# A nanobody against a fungal kinesin light chain

## The target and its site

The target was a kinesin light chain, or possibly one domain of it, from an unclassified Pseudogymnoascus fungus.

Target sequence: MANLAATWSQQGRYNKAEQLELQVLDLQKSVLGEKHPDTILAMANLAATYFVQQRYNEAEKLGVDVLSLYQEVLGDKHPDTISAREILMATYKKLGRYDEAKKLESQS

Starting nanobody (VHH): QVQLVESGGALVQPGGSLRLSCAASGFTLGLQNSRWYRQAPGKEREWVAGMFGLAGFESYEDSVKGRFTISRDDARNTVYLQMNSLKPEDTAVYYCNVYVGRDYWGQGTQVTVSS

Predicted complex (target, then binder):
């Protein structure tokens, strides 16, 4: 359980994370391509940052693409694919889309 | 130079608790995805838990959900694994792992759960 000072520090960290993650993603798309595992990781990191910033629509849009790409490239059992599924499940729950979250959980 | 050093492994009784530490140097841990793996004798290394991105989203293997908690102290550049309700099947060498252009591993720390 974080105290108030730690919680406030986390919000500033999330904003810095978003800025860096956007720059990394743009570079990796241009250099490595959209299906490269490092590019998908950058997308996943950005989706997680949108989630903790409470930007759930943005997290959902990116999270759907991330999960699909990780499933294609790494398979369903890879730790990164599992993490992407969990972020998307959490995002659906925050959006009130509980049936969609439950569907993802049953597929895991 | 990237280095990961695990510590905190011990012999404990079933139902006990341990906290593992992984101190990182040569990179900023919070900018990477960090993971805990374990390897029991005669078995393949298996993923246990991960902390993803600066936001620190946590993910867990099904058999440890609710018992293990991953956390990170960015000021100390260290990731932790709090292990509660330990079972004999948790006996393994525990490794931390990061990807910084390639996978880096620590040397591991032995956890033994035996009565």
């Amino acid at each position: 359980m974080a105290n108030l000072a730690a919680t406030w520090s986390q919000q500033g960290r999330y904003n810095k994370a978003e800025q860096l993650e956007l720059q990394v993603l743009d570079l990796q798309k241009s250099v490595l391509g959209e299906k490269h595992p490092d590019t998908i990781l950058a997308m996943a990191n950005l989706a997680a940052t949108y989630f903790v910033q409470q930007r759930y629509n943005e997290a959902e849009k990116l999270g759907v693409d991330v999960l699909s790409l990780y499933q294609e490239v790494l398979g369903d059992k890879h730790p990164d694919t599992i993490s992407a599924r969990e972020i998307l499940m959490a995002t659906y729950k925050k959006l009130g889309r509980y049936d969609e979250a439950k569907k993802l959980e049953s597929q895991s | 130079q990237v280095q990961l050093v695990e510590s905190g492994g011990a012999l404990v009784q079933p139902g006990g608790s341990l906290r593992l530490s992984c101190a990182a140097s040569g990179f900023t841990l919070g900018l990477q995805n960090s993971r805990w793996y374990r390897q029991a004798p005669g078995k393949e290394r298996e993923w246990v838990a991960g902390m993803f991105g600066l936001a620190g989203f946590e993910s867990y293997e099904d058999s440890v959900k609710g018992r293990f908690t991953i956390s990170r102290d960015d000021a100390r550049n260290t990731v932790y694994l709090q292990m509660n309700s330990l079972k004999p099947e948790d006996t393994a060498v525990y490794y931390c792992n990061v990807y910084v252009g390639r996978d880096y591993w620590g040397q591991g720390t032995q956890v033994t759960v035996s009565s």

Numbering runs sequentially along each chain rather than following an antibody scheme. All structures and binding effects described here were inferred by computation, not observed.

The site was a largely helical surface. Target residues Y14, L41, A48, F51, V52 and I87 supplied hydrophobic area, interspersed with the polar N45 and S83, the acidic D38, D80 and E86, and the basic R13. The starting nanobody met it mainly through CDR2, with additional contacts from CDR1, CDR3 and the framework. At each step, a script introduced mutations into the best design so far, here called the template.

## Step 1. Y99→Q

Y99, in the nanobody's CDR3, rested against target D38. When Y99→Q was introduced into the template, predicted binding held about steady, and the mutation was not retained.

The glutamine only grazed target L41 and D80. In the framework, K65 lost its salt bridge to target E86, while R72 was no longer near the like-charged target R13. Neither the aromatic ring nor that bridge appeared essential.

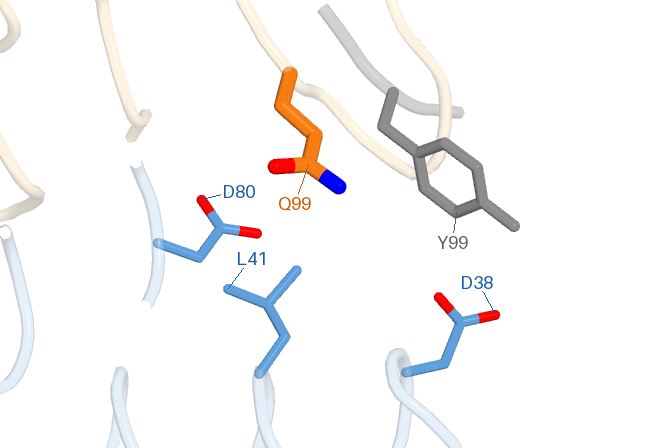
Y99→Q near target D38, L41 and D80, with the old side chain in gray, the new one in orange and target residues in blue. In every panel, a dashed line is a polar contact in that particular model; a bond that most other predictions lack is treated as absent in the text.

## Step 2. A55→K

A55, in CDR2, lay against target Y14 and V52. Relative to the template, A55→K seemed to disfavor complex formation in the predictions and was dropped.

The variant could not be placed reliably on the target. A long, charged side chain was probably ill suited to a hydrophobic spot that had held a methyl group.

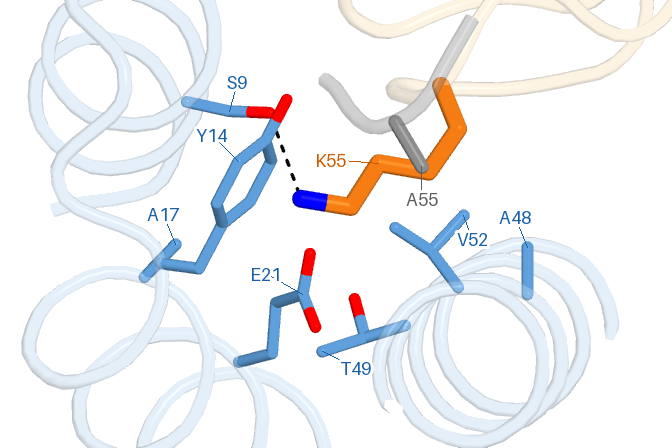
A55→K with target Y14, A48, T49 and V52.

## Step 3. R35→V, G53→E, L54→N and F57→T

R35, in CDR1, formed a salt bridge with target D80. In CDR2, G53 grazed target N45, L54 touched A17 and made a backbone hydrogen bond to R13, and F57 covered E86, I87 and A90. The variant combining R35→V, G53→E, L54→N and F57→T was predicted to be impaired in binding, so the template stood.

No dependable pose emerged. Removing a charge pair while exchanging hydrophobic side chains for polar ones offered several explanations, none of them separable.

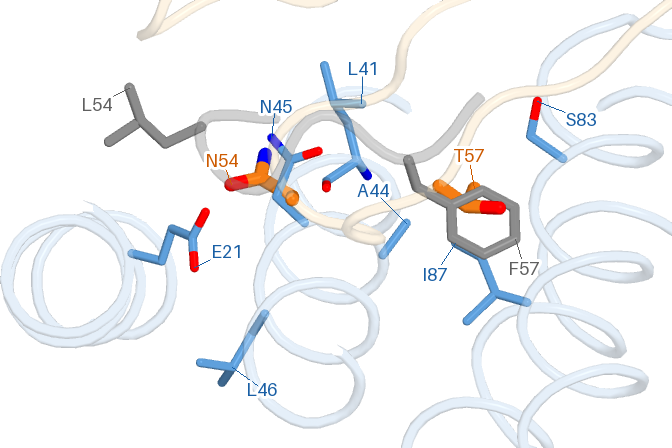
L54→N and F57→T, with the variant laid onto the earlier design's pose, near target L41, N45, S83 and I87.

## Step 4. G53→V

G53 made only glancing contact with target N45. When G53→V alone was introduced, predicted binding declined steeply, and glycine was kept.

The position of the variant on the target was uncertain. Glycine takes little room and permits backbone angles that other residues resist, and CDR2 may have needed either property.

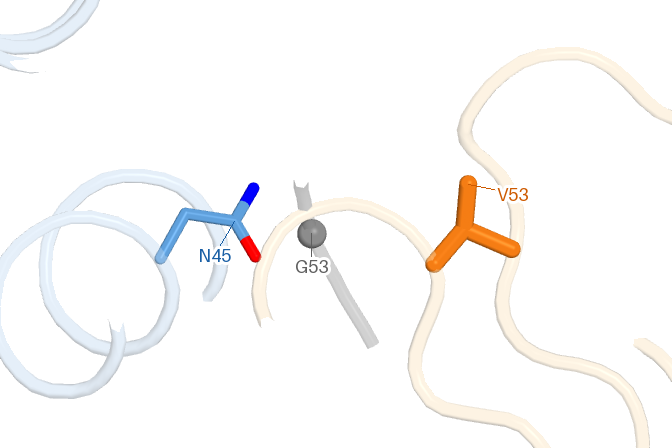
G53→V beside target N45.

## Step 5. N33→D

N33, in CDR1, brushed target L41 and N45. Relative to the template, N33→D seemed to leave modelled complex formation essentially unaffected and was not adopted.

The aspartate hydrogen-bonded to target S83 but sat near the like-charged D80. The pose shifted, with the nanobody's F52 reaching target L41 and its A55 reaching T49, while K65 lost its salt bridge. The gains may simply have offset the repulsion and lost contacts.

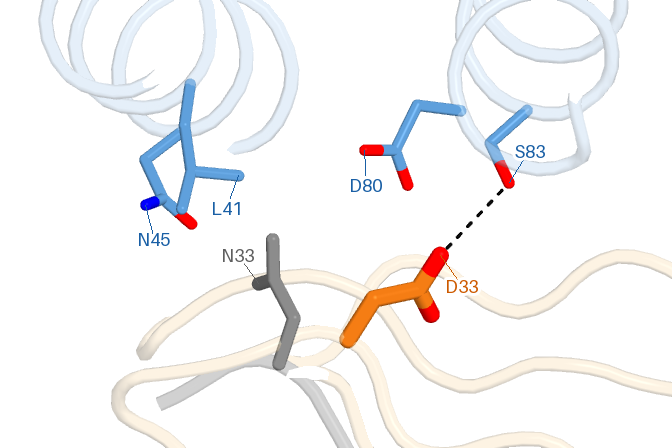
N33→D among target L41, N45, D80 and S83.

## Step 6. L29→F and Y99→H

L29, in CDR1, had no consistent contact with the target, while Y99 leaned on target D38. The variant with L29→F and Y99→H showed improved predicted binding and became the template.

H99 hydrogen-bonded to target D38, a natural pairing of imidazole and carboxylate. F29 still made no lasting contact. The new bond was the visible explanation, but an effect of F29 on loop shape could not be excluded.

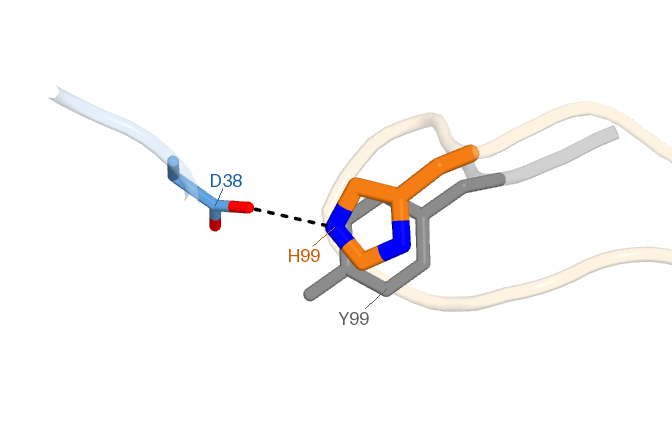
Y99→H beside target D38.

## Step 7. T28→I, N33→R, F57→I and E58→G

T28 in CDR1 and E58 in CDR2 had no regular partners on the target. N33 skimmed target L41, N45 and D80, and F57 now lay against A48, F51 and I87. When T28→I, N33→R, F57→I and E58→G were introduced together, predicted binding improved, and all four were carried forward.

In a shifted pose, R33 lay along target L41 and formed a salt bridge with D80. Arginine plausibly suited this spot because it combines an aliphatic stem with a positive tip. I57 met target F51, E86, I87 and A90, G58 grazed E86, and I28 stayed out of the interface. The nanobody's L54 took over from A55 against target V52, and S59 gained contact with I82. No single mutation could be credited.

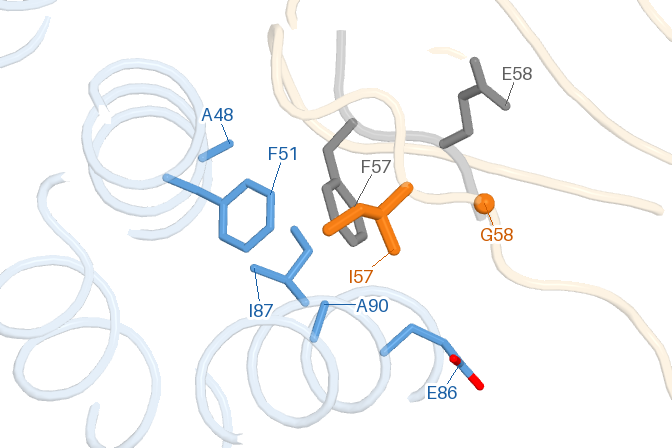
F57→I and E58→G with target A48, F51, E86, I87 and A90.

## Step 8. Q32→S

Q32, in CDR1, touched target N45 only lightly. Relative to the template, Q32→S seemed to leave predicted complex formation about the same, and glutamine stayed.

Serine made a similarly faint contact, suggesting that the longer side chain contributed little in this template.

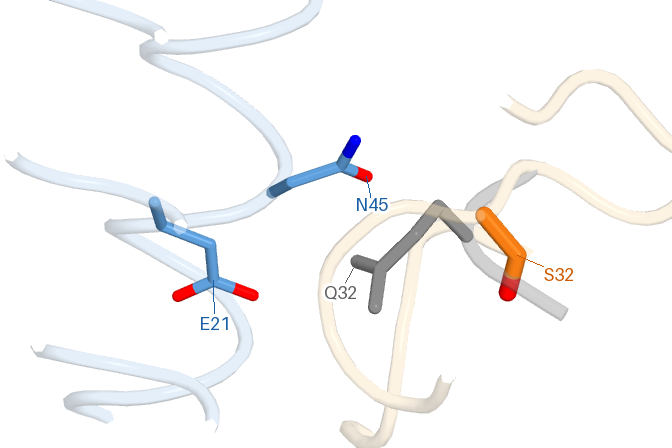
Q32→S near target E21 and N45.

## Step 9. F52→I

F52, in CDR2, was surrounded by target L41, A44, Y70, D80, S83, A84 and I87. Predicted binding of the F52→I variant was greatly improved, and it became the template.

Isoleucine kept the contacts with target L41, A44, D80 and S83 but no longer reached Y70, A84 or I87. Framework D74 regained the salt bridge to target R13 seen at the start. Since the smaller side chain touched less, fit probably mattered more than area: a compact hydrophobe may have let the surrounding loops settle better.

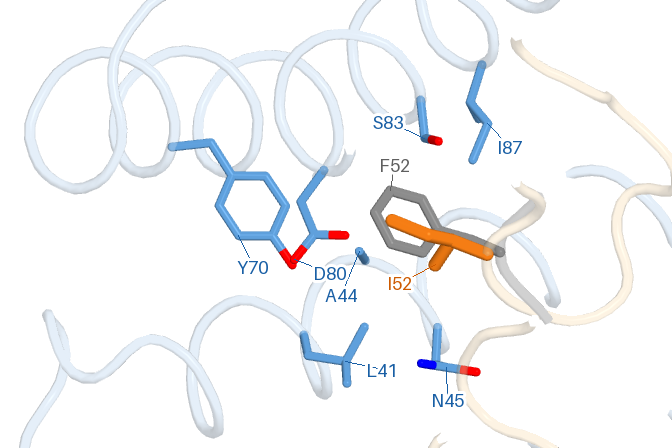
F52→I among target L41, A44, Y70, D80, S83 and I87.

## Step 10. I52→N

I52 nestled against target L41, A44, D80 and S83. When I52→N was introduced, predicted binding declined sharply, and isoleucine was retained.

Asparagine made firm contact only with target I87. In CDR1, R33 left target L41, and Q32 lost the packing and backbone hydrogen bond that it now had with N45 in the template. The two side chains are not far apart in size, so reduced bulk alone was evidently insufficient, and the position seemed to require a nonpolar group.

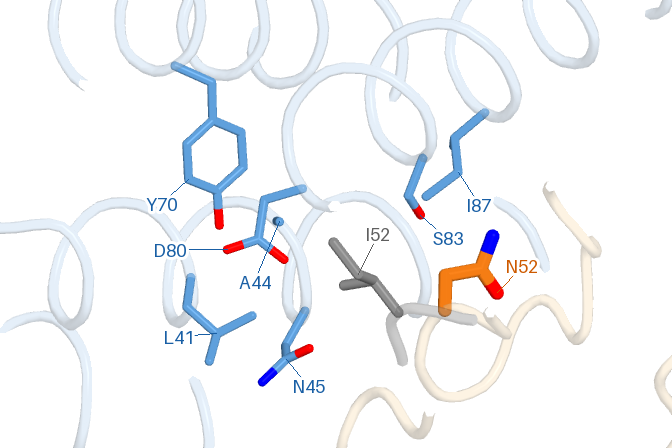
I52→N among target L41, A44, D80, S83 and I87.

## Step 11. A55→F

In this template, A55 sat against target A48 and F51. By comparison, A55→F seemed to strongly disfavor complex formation in the models and was discarded.

No reliable arrangement of the complex was found. Because both charged lysine and hydrophobic phenylalanine fared poorly here, limited space was the likeliest common cause.

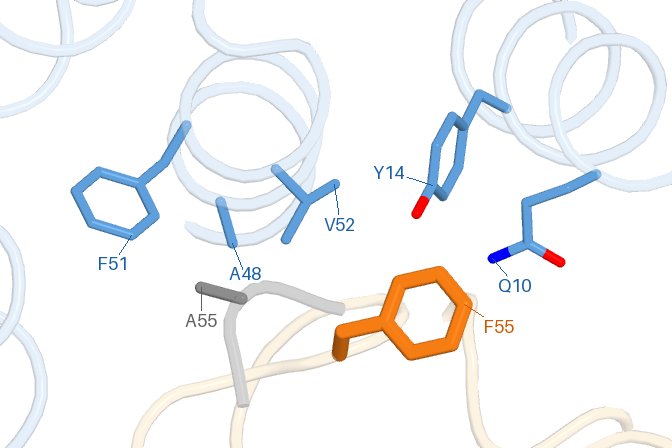
A55→F near target Y14, A48, F51 and V52.

## Step 12. L31→I, Q32→N, R33→P and I52→M

In CDR1, L31 brushed target N45, Q32 hydrogen-bonded to it through the backbone, and R33 engaged L41 and D80. I52 also met L41 and D80, along with A44 and S83. The variant carrying L31→I, Q32→N, R33→P and I52→M was severely impaired in predicted binding and was set aside.

I31 touched target E21 and made a backbone hydrogen bond to N45, while N32 disengaged. P33 kept L41 but could not form the salt bridge. M52 left L41 and extended to Y70 and I87, which phenylalanine had also reached, and the nanobody's I57 lost target A90. The missing charge and the altered packing were both plausible causes.

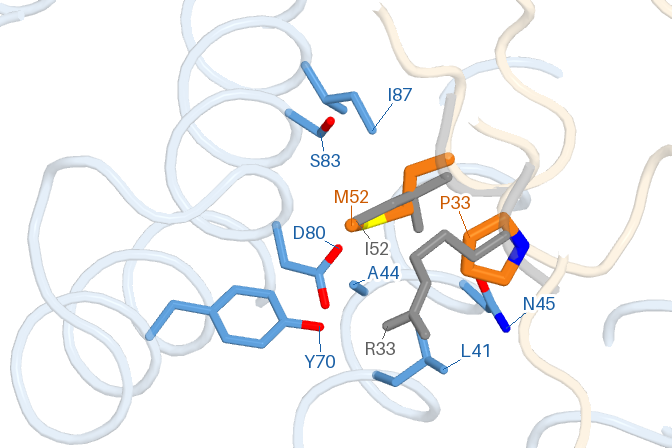
I52→M and R33→P with target L41, A44, Y70, D80, S83 and I87.

## Step 13. S59→L

S59, in CDR2, lay against target I82 and S83 and hydrogen-bonded to the latter. When S59→L was introduced, predicted binding fell substantially, so serine remained.

The modelling gave no trustworthy pose. Leucine removed the hydroxyl and added bulk close to a target helix, and either change could have been responsible.

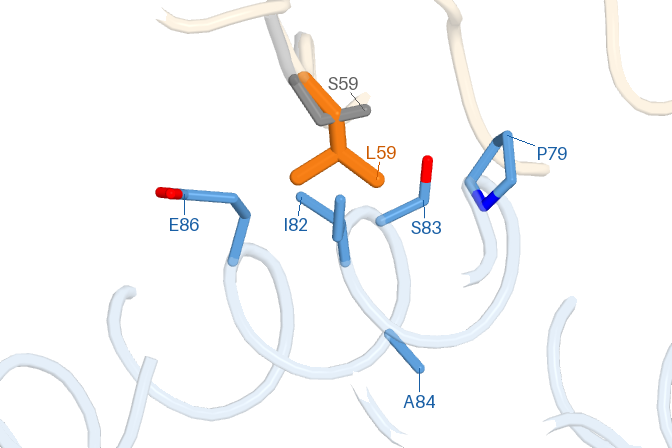
S59→L, with the variant laid onto the earlier design's pose, near target P79, I82, S83 and E86.

## Step 14. R35→I and G50→Q

R35 paired with target D80, and G50, in CDR2, just reached S83. Relative to the template, R35→I with G50→Q seemed to disfavor predicted complex formation, and neither was kept.

I35 had no lasting partner. Q50 hydrogen-bonded to target D80, S83 and the backbone of P79. The nanobody's G53 gained a backbone hydrogen bond to target N45 as Q32 lost its hold there. These neutral bonds may not have repaid the loss of the salt bridge, although the two mutations were not tested separately.

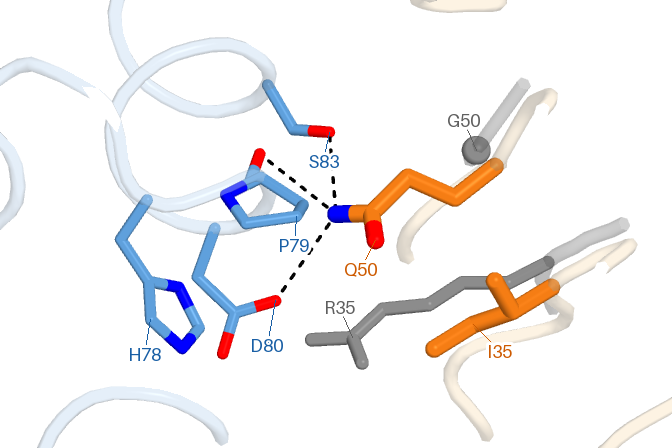
G50→Q and R35→I with target H78, P79, D80 and S83.

## Step 15. I57→L

I57 spanned target F51, E86, I87 and A90. In predicted binding, the I57→L variant was heavily impaired, leaving the template in place.

Leucine kept target F51 and I87 but exchanged E86 and A90 for A48 and V52. The nanobody's L54 and A55 gained target A17 and Y14, respectively, and I52 traded L41 for I87, while Q32 lost N45. The isomers differ only in where they branch, so side-chain shape probably governed how CDR2 was seated.

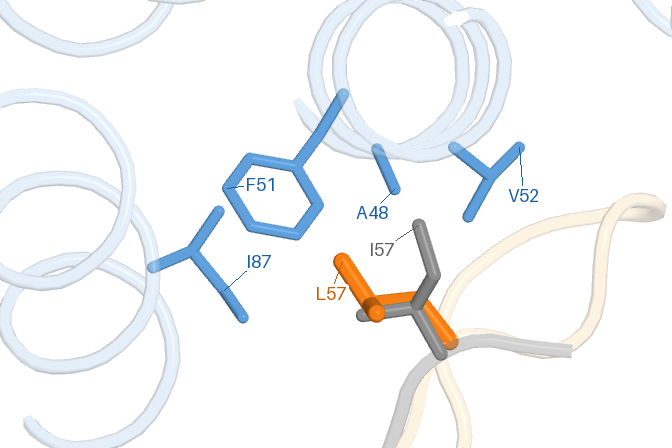
I57→L, with the old binder laid onto the new pose, near target A48, F51, V52 and I87.

## Step 16. Q32→R, R33→F, G53→Q and A55→P

Q32 held target N45, R33 engaged L41 and D80, G53 skimmed N45 and A48, and A55 touched A48 and F51. When Q32→R, R33→F, G53→Q and A55→P were introduced, predicted binding declined steeply, and none was retained.

The variant could not be positioned with any certainty. The result was consistent with the earlier sensitivity of positions 53 and 55, but removal of the positive charge at 33 may also have contributed.

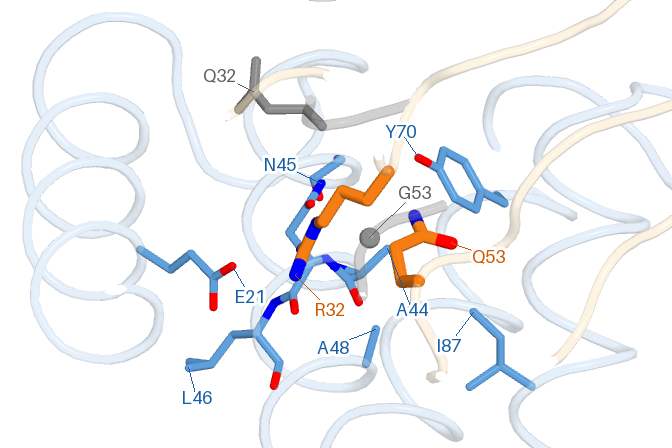
Q32→R and G53→Q, with the variant laid onto the earlier design's pose, near target L41, A44, N45 and A48.

## Step 17. L31→N, R33→F, G50→L and L54→I

L31 and G50 lightly touched target N45 and S83, respectively. R33 engaged target L41 and D80, and L54 rested on Y14. Relative to the template, the combination of L31→N, R33→F, G50→L and L54→I seemed to strongly disfavor modelled complex formation and was not adopted.

The pose moved, and each new residue found partners on the target: N31 hydrogen-bonded to E21, F33 met L41 and A44, L50 covered P79, D80 and S83, and I54 touched Y14 and V52. However, the salt bridge from position 33 was gone, Q32 lost target N45, and I52 again traded L41 for I87. The added contacts apparently could not replace these, though individual effects were unresolved.

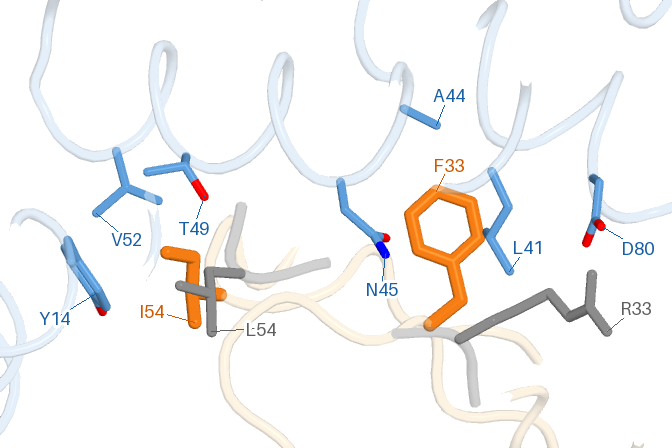
L54→I and R33→F with target Y14, L41, A44, V52 and D80.

## The resulting design

The best design was the template established in step 9, carrying T28→I, L29→F, N33→R, F52→I, F57→I, E58→G and Y99→H. It was predicted to bind far better than the starting nanobody, with a confidently modelled interface.

Final sequence: QVQLVESGGALVQPGGSLRLSCAASGFIFGLQRSRWYRQAPGKEREWVAGMIGLAGIGSYEDSVKGRFTISRDDARNTVYLQMNSLKPEDTAVYYCNVHVGRDYWGQGTQVTVSS

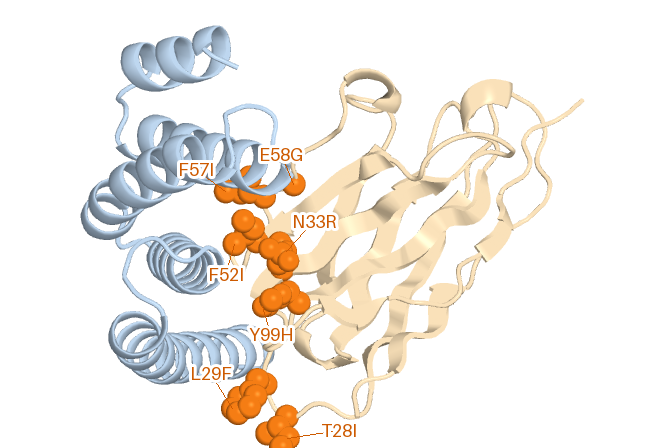
The final complex, with the target in pale blue, the nanobody in pale orange and side chains that differ from the start as orange spheres.

## What the predictions favor

The predictions favored a closely fitted CDR2, with isoleucine at nanobody position 52 against target L41 and A44, and isoleucine at 57 against F51, I87 and A90. Small residues were preferred around them: glycine at 53, alanine at 55, and serine at 59, hydrogen-bonded to target S83.

They also favored positive charge facing target D80, supplied by R33 and R35. Every variant that removed either arginine fared worse, although always in company with other mutations. Supporting contacts joined the nanobody's Q32 to target N45, W47 to P79 and I82, L54 to Y14, and D74 to R13. H99 ended against target L41, so its earlier bond to D38 was not a fixed feature.

The changes to avoid were added bulk at 53, 55 or 59, a polar group or a return to phenylalanine at 52, and even leucine at 57. On this surface, predicted binding appeared to depend more on side-chain shape and well-placed charge than on making additional contacts.